# Sequence changes in a nanobody against an ATP-dependent DNA ligase

## Target and site

The target was an ATP-dependent DNA ligase from *Amycolatopsis*, an enzyme of the family that seals breaks in DNA; the chain used may be only one of its domains.

Target sequence: MSERRPAFVLHEHWRPRHHFDLRLEEDGVLRSWAVPRGLPPDPAENRLAVAVPDHALDHLAYEDETKKVADTGWWEEHDRTAKRILFTLHGRAGAVRYALIRTARDWLLHRTQDQPTP

The binder was a nanobody, numbered here sequentially along its chain.

Starting binder sequence: QVQLVESGGGLVQAGGSLRLSCAASGSISSENLMGWYRQAPGKERELVAAIIFGRSTYYADSVKGRFTISRDNAKNTVYLQMNSLKPEDTAVYYCNFVDINSTSTKPSEYNYWGKGTPVTVSS

Structure prediction before any mutation:
Amino acid sequence: MSERRPAFVLHEHWRPRHHFDLRLEEDGVLRSWAVPRGLPPDPAENRLAVAVPDHALDHLAYEDETKKVADTGWWEEHDRTAKRILFTLHGRAGAVRYALIRTARDWLLHRTQDQPTP
Amino acid sequence: QVQLVESGGGLVQAGGSLRLSCAASGSISSENLMGWYRQAPGKERELVAAIIFGRSTYYADSVKGRFTISRDNAKNTVYLQMNSLKPEDTAVYYCNFVDINSTSTKPSEYNYWGKGTPVTVSS
């Protein structure tokens, strides 16, 4: 259990409507959330995240006419409770730290104020 | 145990404003999410606005720019300022409190609701 470099993908998808899907590799599957408006751009704005069924790992690079890889790389978990997952995405443009926070029905995706430094 | 007491609902003409309040009391954890859901007759309850970490917000697309959520952390009270109201905003508005620090997996032990306050926007 030293360290892991589990993969992530952010899919951009146009069916049935324009949205994004964030998928995090964990335990041999892709834990997945629909994030209709995509990743939050700053700590003041949170984005709705709707948990959806897990996907197989071969979905990491999947694309078709209506679904494209918008970002990809690896992720790392910093903390986890039943109501909060704190993690960093290491994507094409660099590292950004987020939290998924449980609401009454879904999740909110939050970009943290404190960000990792190289 | 968290109790939520809502106020500020009522009847208002289209284009008008209302301010909803929700005071939380009881065992208030250091980290929590408070927010407002609404439910119109025959529809599912939807998240309207939420505030976390004292000032980080979420708004549903249908209310962004018209509604503002704010919180007085010392009083554990959240407010929803609703401006430019439309008949489509007519609903029962429910205050919601989620204890983010709870270790429980039972929703009734970390997810609390107010009784709701009706808002009617006449055309």
């Amino acid at each position: 259990m030293s360290e892991r470099r589990p993969a992530f993908v952010l899919h951009e998808h146009w069916r049935p409507r324009h949205h994004f899907d964030l998928r995090l590799e964990e335990d041999g599957v892709l834990r997945s959330w629909a994030v209709p408006r995509g990743l939050p751009p700053d700590p003041a704005e949170n984005r709705l995240a709707v948990a959806v069924p897990d996907h197989a790992l071969d979905h990491l690079a999947y694309e078709d006419e209506t679904k494209k890889v918008a970002d990809t790389g690896w992720w790392e978990e910093h903390d986890r409770t039943a109501k909060r997952i704190l993690f960093t995405l290491h994507g094409r443009a660099g590292a950004v730290r987020y939290a998924l926070i449980r609401t009454a029905r879904d999740w909110l995706l939050h970009r943290t104020q404190d960000q990792p430094t190289p | 145990q968290v109790q939520l007491v809502e106020s500020g609902g009522g009847l208002v003409q289209a284009g008008g404003s209302l301010r909803l309040s929700c005071a939380a009391s009881g065992s208030i954890s250091s980290e929590n999410l408070m927010g407002w859901y609404r439910q119109a007759p025959g529809k599912e309850r939807e998240l309207v606005a939420a505030i976390i970490f004292g000032r980080s917000t979420y708004y549903a697309d249908s209310v962004k720019g018209r509604f503002t959520i704010s919180r007085d952390n010392a009083k554990n009270t959240v407010y929803l300022q609703m401006n430019s109201l439309k008949p489509e905003d007519t609903a029962v508005y429910y205050c919601n409190f989620v204890d983010i620090n709870s270790t429980s997996t039972k929703p009734s032990e970390y997810n609390y609701w107010g009784k709701g306050t009706p808002v009617t926007v006449s055309s």

The site on the target combined strands (including R47, L48, R84, I101, L108 and H110) with loops (including R37, P43 to N46, K83 and T103 to R105). It was rich in positive charge, with a greasy strip formed by L48, I101 and L108.

In the starting model, the binder's CDR2 lay along P43 to N46 and the greasy strip, while CDR3 covered K83, R84 and the T103–A104 loop. Framework residues E44, D61 and K64 formed salt bridges with target R105, R37 and E45, and E31 in CDR1 formed one with R84.

Structures and binding outcomes alike were computed, and no experiment stands behind them. Each variant was compared with the parent sequence, meaning the best design at that point.

## 1. S56P + Y58F + Y110T

The S56P + Y58F + Y110T variant was predicted to bind the target much less avidly than the parent sequence, which was retained. In CDR2, S56 had hydrogen-bonded to N46 and to the backbone of P43, and Y58 had rested on L48 and L108. In CDR3, Y110 had lain against K83. The variant could not be placed reliably, so its new contacts are unknown. Proline's side chain cannot hydrogen-bond, which may have contributed, but the three mutations were not separated.

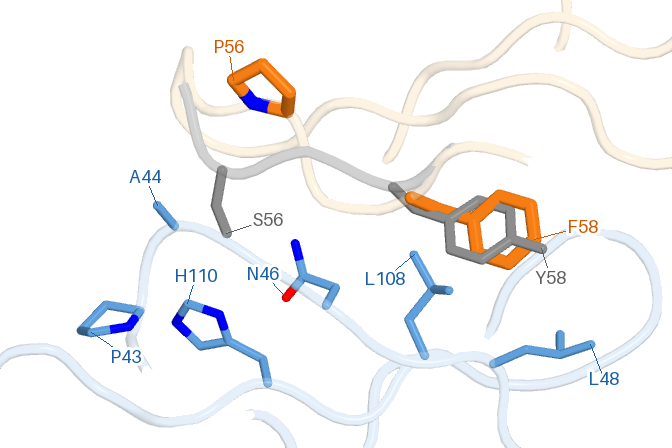
S56P and Y58F laid onto the earlier design's pose, with the old side chains gray, the new ones orange, and target residues P43, A44, N46, L48, L108 and H110 blue. Only one of the repeated predictions is pictured each time, with dashes for its possible hydrogen bonds; the description keeps to bonds found in a majority of the models.

## 2. I52L + S102Y + T105R

For I52L + S102Y + T105R, the computed binding verdict was unfavorable: worse than the parent sequence, which stayed in place. I52 in CDR2 had packed against I101. In CDR3, the backbone of S102 had hydrogen-bonded to K83, and T105 had only brushed that lysine. No trustworthy arrangement emerged for the replacements. Arginine at 105 would bring positive charge towards K83, a possible source of repulsion, although any of the three mutations could have been responsible.

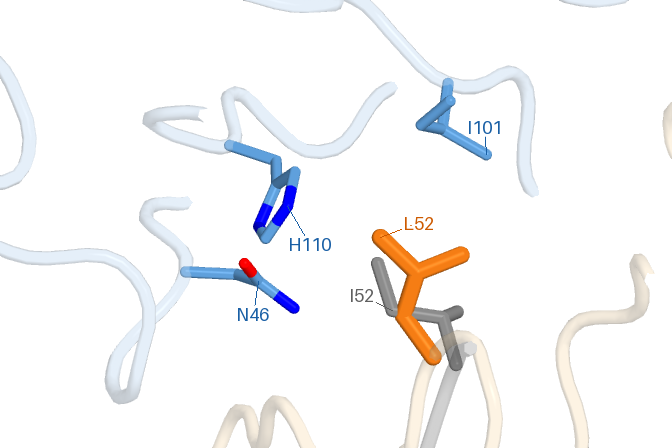
Close-up of I52L with target residues N46, I101 and H110.

## 3. T57L + Y110D

The predicted grip of the T57L + Y110D variant was about as tight as that of the parent sequence, and neither mutation was carried forward. L57, in CDR2, kept the backbone hydrogen bonds to A44 and N46 that T57 had made. In CDR3, D110 still touched K83 and added a salt bridge to it. Elsewhere, however, the backbone bond from S104 to K83 disappeared, as did the contacts of V98 with T103 and N111 with A104. Gains and losses may have roughly cancelled.

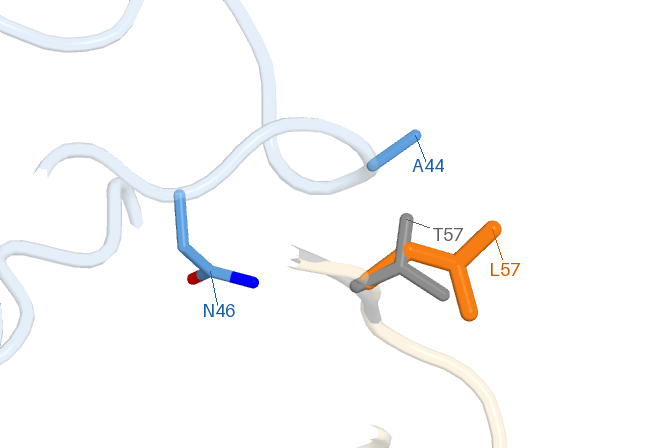
Close-up of T57L with target residues A44 and N46.

## 4. S56K

With S56K alone, the modelled grip on the target loosened greatly, and the parent sequence was kept. S56 had used its small hydroxyl side chain to bond to the P43 backbone and to N46, at the edge of CDR2. The model gave no dependable position for K56. Lysine is much longer and carries a charge, so it probably could not stand in for serine in this spot.

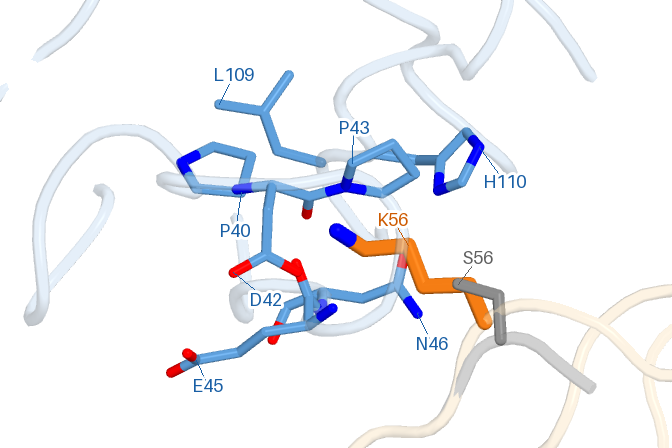
S56K laid onto the earlier design's pose, with target residues P40, D42, P43, E45, N46, L109 and H110.

## 5. I52V + T57V + N101Y

The I52V + T57V + N101Y variant was predicted to bind the target more avidly than the parent sequence, and all three mutations were carried forward. In CDR2, V52 gave up the packing of I52 on I101 and only grazed N46, while V57 kept the paired backbone bonds to A44 and N46. In CDR3, N101 had scarcely met R84, whereas Y101 lay against it. L33 also gained contact with T103, but the E31–R84 salt bridge was lost, along with the contacts of V98 with T103 and N111 with A104. The broad aromatic ring on R84 is a plausible benefit, though the mutations were not tested apart.

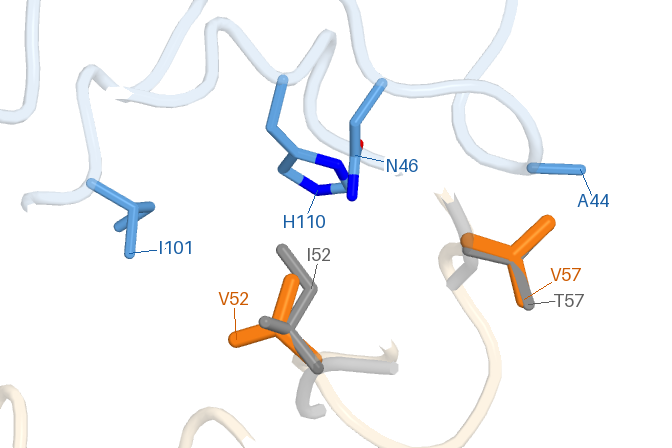
Close-up of T57V and I52V with target residues A44, N46, I101 and H110.

## 6. Y110R

For Y110R, the computed verdict was strongly unfavorable relative to the parent sequence, which remained unchanged. Y110, in CDR3, had packed on K83. The arginine had no reliably modelled position, so any replacement contact is uncertain. Because arginine and K83 are both positively charged, repulsion is a likely reason for the loss.

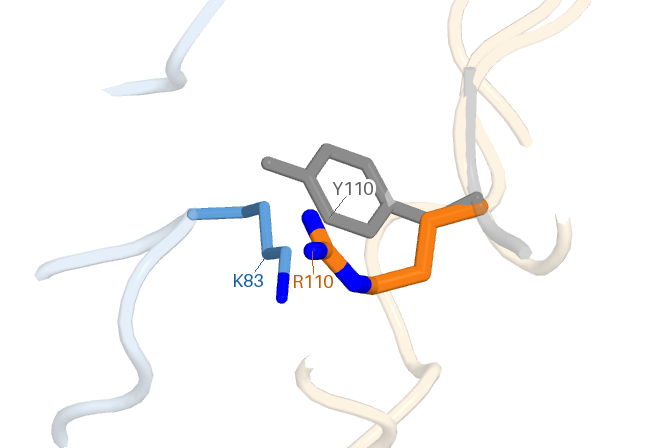
Y110R laid onto the earlier design's pose, with target residue K83.

## 7. V57I

The predicted grip of the V57I variant was far looser than that of the parent sequence, so V57 was kept. This CDR2 mutation added only a little greasy bulk, and I57 preserved the backbone pairing with A44 and N46. The one listed loss was the contact of neighboring Y58 with N46. That seems too small to explain so large a drop, and the cause remains unclear.

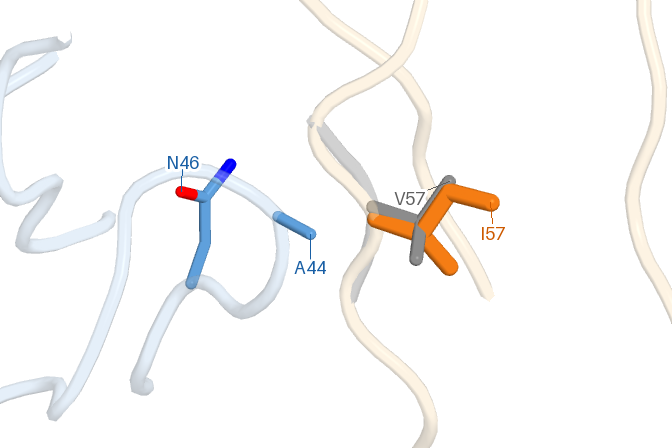
Close-up of V57I with target residues A44 and N46.

## 8. S56R + N96R + S102V

With S56R + N96R + S102V, the modelled grip loosened greatly, and none of the mutations was kept. S56 in CDR2 had bonded through its side chain to the backbone of P43 and through its own backbone to N46. The two CDR3 residues had been peripheral, N96 near A104 and S102 near K83. The variant's placement was too uncertain to read. R56, like the earlier K56, was long and charged where a small polar group had sat, which may have mattered, but the other two mutations cannot be excluded.

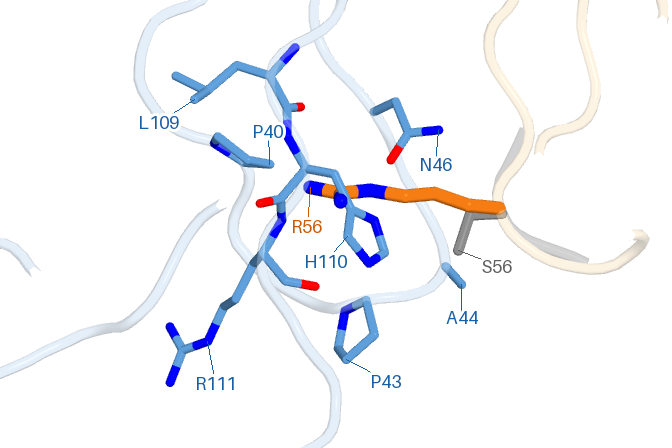
S56R laid onto the earlier design's pose, with target residues P40, P43, A44, N46, L109, H110 and R111.

## 9. V57Q + Y58S + N96Y

The V57Q + Y58S + N96Y variant was predicted to bind the target much less avidly than the parent sequence, which was retained. In CDR2, V57 had paired with A44 and N46 through its backbone, and Y58 had covered N46, L48 and L108. N96 in CDR3 had made only slight contact with A104. The new contacts could not be assigned with confidence. Serine at 58 is too small and polar to replace an aromatic ring over two leucines, a probable part of the loss, though the mutations came as a group.

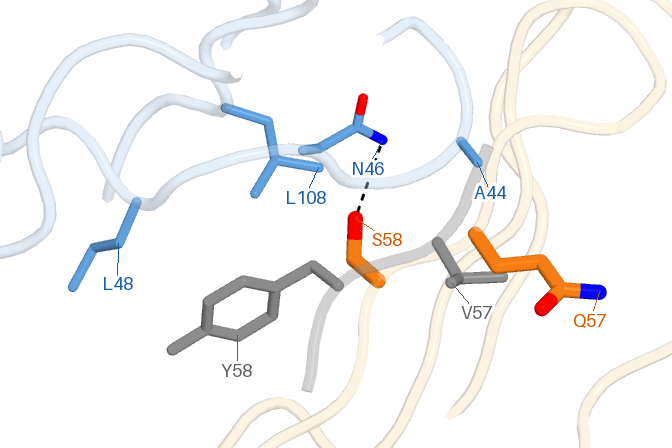
Close-up of Y58S and V57Q with target residues A44, N46, L48 and L108.

## 10. V52A

For V52A, the computed verdict was strongly unfavorable, and V52 stayed in the parent sequence. This CDR2 valine had made only a glancing contact with N46, and the alanine variant lacked a dependable pose. Alanine offers less greasy bulk, but the modest contact of V52 does not account for the size of the drop.

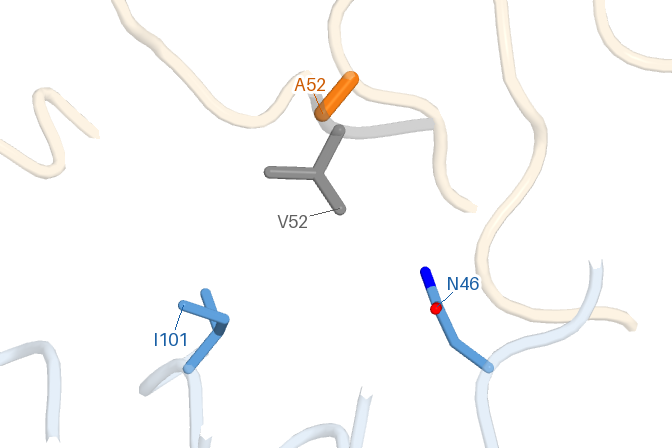
V52A laid onto the earlier design's pose, with target residues N46 and I101.

## 11. F53L + V98K

The predicted grip of the F53L + V98K variant was far looser than that of the parent sequence, and both mutations were dropped. F53, in CDR2, had packed its ring on I101 and H110. V98, in CDR3, had sat lightly near R102, T103 and A104. Neither replacement was confidently placed. Lysine at 98 would put a positive charge near R102, a likely penalty, but the effect of losing the ring at 53 was not isolated.

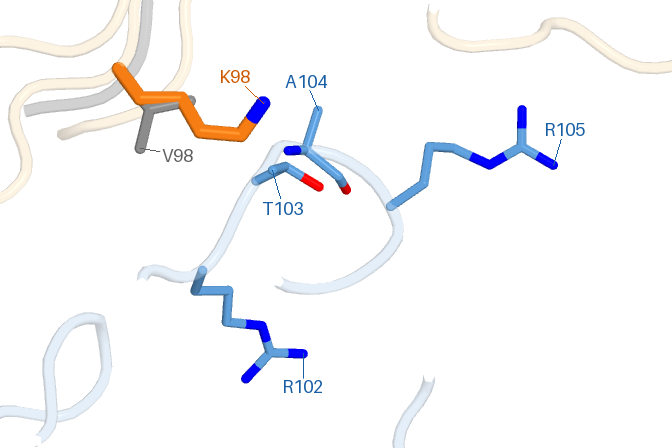
V98K laid onto the earlier design's pose, with target residues R102, T103, A104 and R105.

## 12. Y58F + Y110D

With Y58F + Y110D, the modelled grip tightened, and both mutations entered the parent sequence. F58, in CDR2, kept the contacts with N46, L48 and L108 and added R47. In CDR3, D110 exchanged packing on K83 for a salt bridge with it. V98 and I100 also moved onto K83, and the backbone of I100 bonded to T81, while the Y37–R105 contact and the S104 backbone bond to K83 were lost. Opposite charges at D110 and K83 probably helped, although the share of each mutation is unknown.

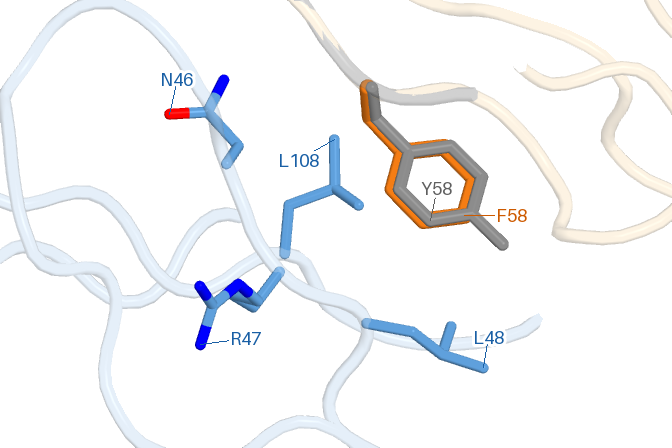
Close-up of Y58F with target residues N46, R47, L48 and L108.

## 13. F53S + S56R

The F53S + S56R variant was predicted to bind the target much less avidly than the parent sequence, which was unchanged. Both sites lie in CDR2. F53 had packed on A99, I101 and H110, and S56 had held P43 and N46 by hydrogen bonds. The replacements could not be positioned reliably. Serine lacks the greasy surface to cover I101 as phenylalanine did, which may explain part of the loss; R56 may explain another.

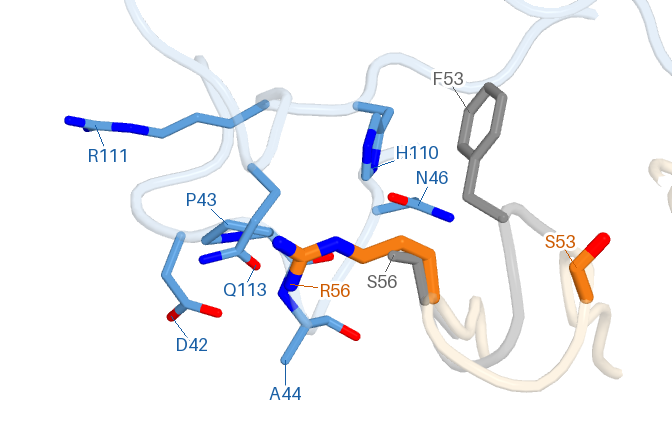
S56R and F53S laid onto the earlier design's pose, with target residues D42, P43, A44, N46, H110, R111 and Q113.

## 14. N111D

For N111D, the computed verdict was favorable: better than the parent sequence, which took on the mutation. N111, in CDR3, had made only marginal contact with K83, whereas D111 formed a salt bridge with it. D110 lost its own salt bridge to the same lysine, so the bond moved rather than doubled. A second acidic residue beside K83 may still have favored binding through its negative charge.

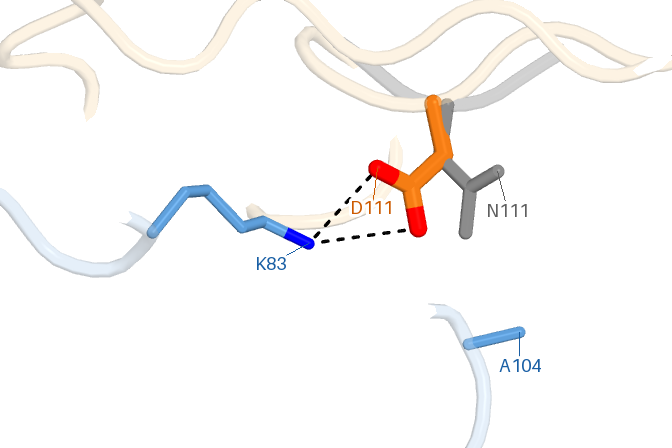
Close-up of N111D with target residues K83 and A104.

## 15. S56H

The predicted grip of the S56H variant was far looser than that of the parent sequence, and S56 was retained. By this stage the serine side chain bonded to H110 as well as to the P43 backbone, while its own backbone bonded to N46. The model did not settle on a credible position for H56. Histidine can hydrogen-bond, but its ring is much bulkier than serine's side chain, so size is the likelier obstacle.

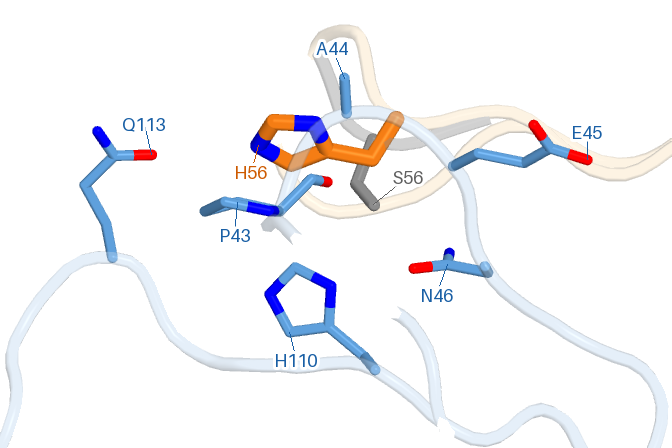
Close-up of S56H with target residues P43, A44, E45, N46, H110 and Q113.

## 16. A50W + I100V + D111E

With A50W + I100V + D111E, the modelled grip loosened greatly, and all three mutations were rejected. A50, in CDR2, had sat at the margin of L108. In CDR3, I100 had packed on K83, R84 and I101 and bonded through its backbone to T81, and D111 had paired with K83. No secure pose was found. Tryptophan is far larger than alanine and may have disturbed CDR2, but the three effects cannot be separated.

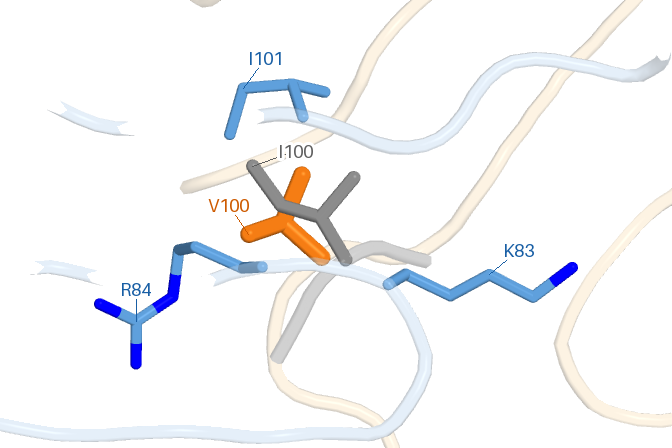
I100V laid onto the earlier design's pose, with target residues K83, R84 and I101.

## The best design

The best design was the parent sequence as it stood after N111D. It differed from the start by I52V, T57V, Y58F, N101Y, Y110D and N111D, and was predicted to bind far better.

Final binder sequence: QVQLVESGGGLVQAGGSLRLSCAASGSISSENLMGWYRQAPGKERELVAAIVFGRSVFYADSVKGRFTISRDNAKNTVYLQMNSLKPEDTAVYYCNFVDIYSTSTKPSEDDYWGKGTPVTVSS

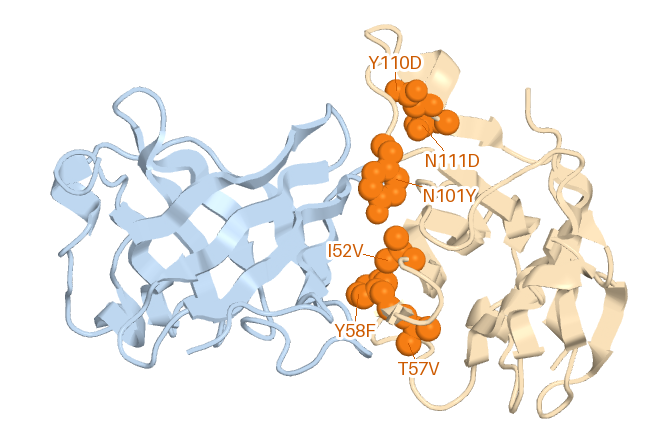
The whole final complex, with the target pale blue, the binder pale orange, and the side chains that differ from the start shown as orange spheres.

## What this target wants from a binder

The predictions favored a CDR2 that fits closely along P43 to N46 and the greasy strip. Position 56 called for serine, small and able to hydrogen-bond: lysine and histidine each failed badly alone, and proline and arginine appeared only in groups that also failed. Valine suited position 52, where alanine alone was much worse, and position 57, where isoleucine alone was much worse for reasons the contacts do not show. Phenylalanine served well at 58 over L48 and L108, and at 53 over I101 and H110, though neither was tested in isolation.

In CDR3, the predictions favored negative charge facing K83. Aspartate at 111 helped by itself; aspartate at 110 appeared in one neutral and one improved pair, while arginine there was strongly unfavorable. Tyrosine at 101, against R84, and isoleucine at 100 belong to the best model, but their individual worth remains untested. So does that of the framework salt bridges from E44 and D61 to arginines and from K64 to E45, which were never altered.

The changes to avoid, on these predictions, are bulky or charged side chains at 56, trimming at 52, and added positive charge near K83.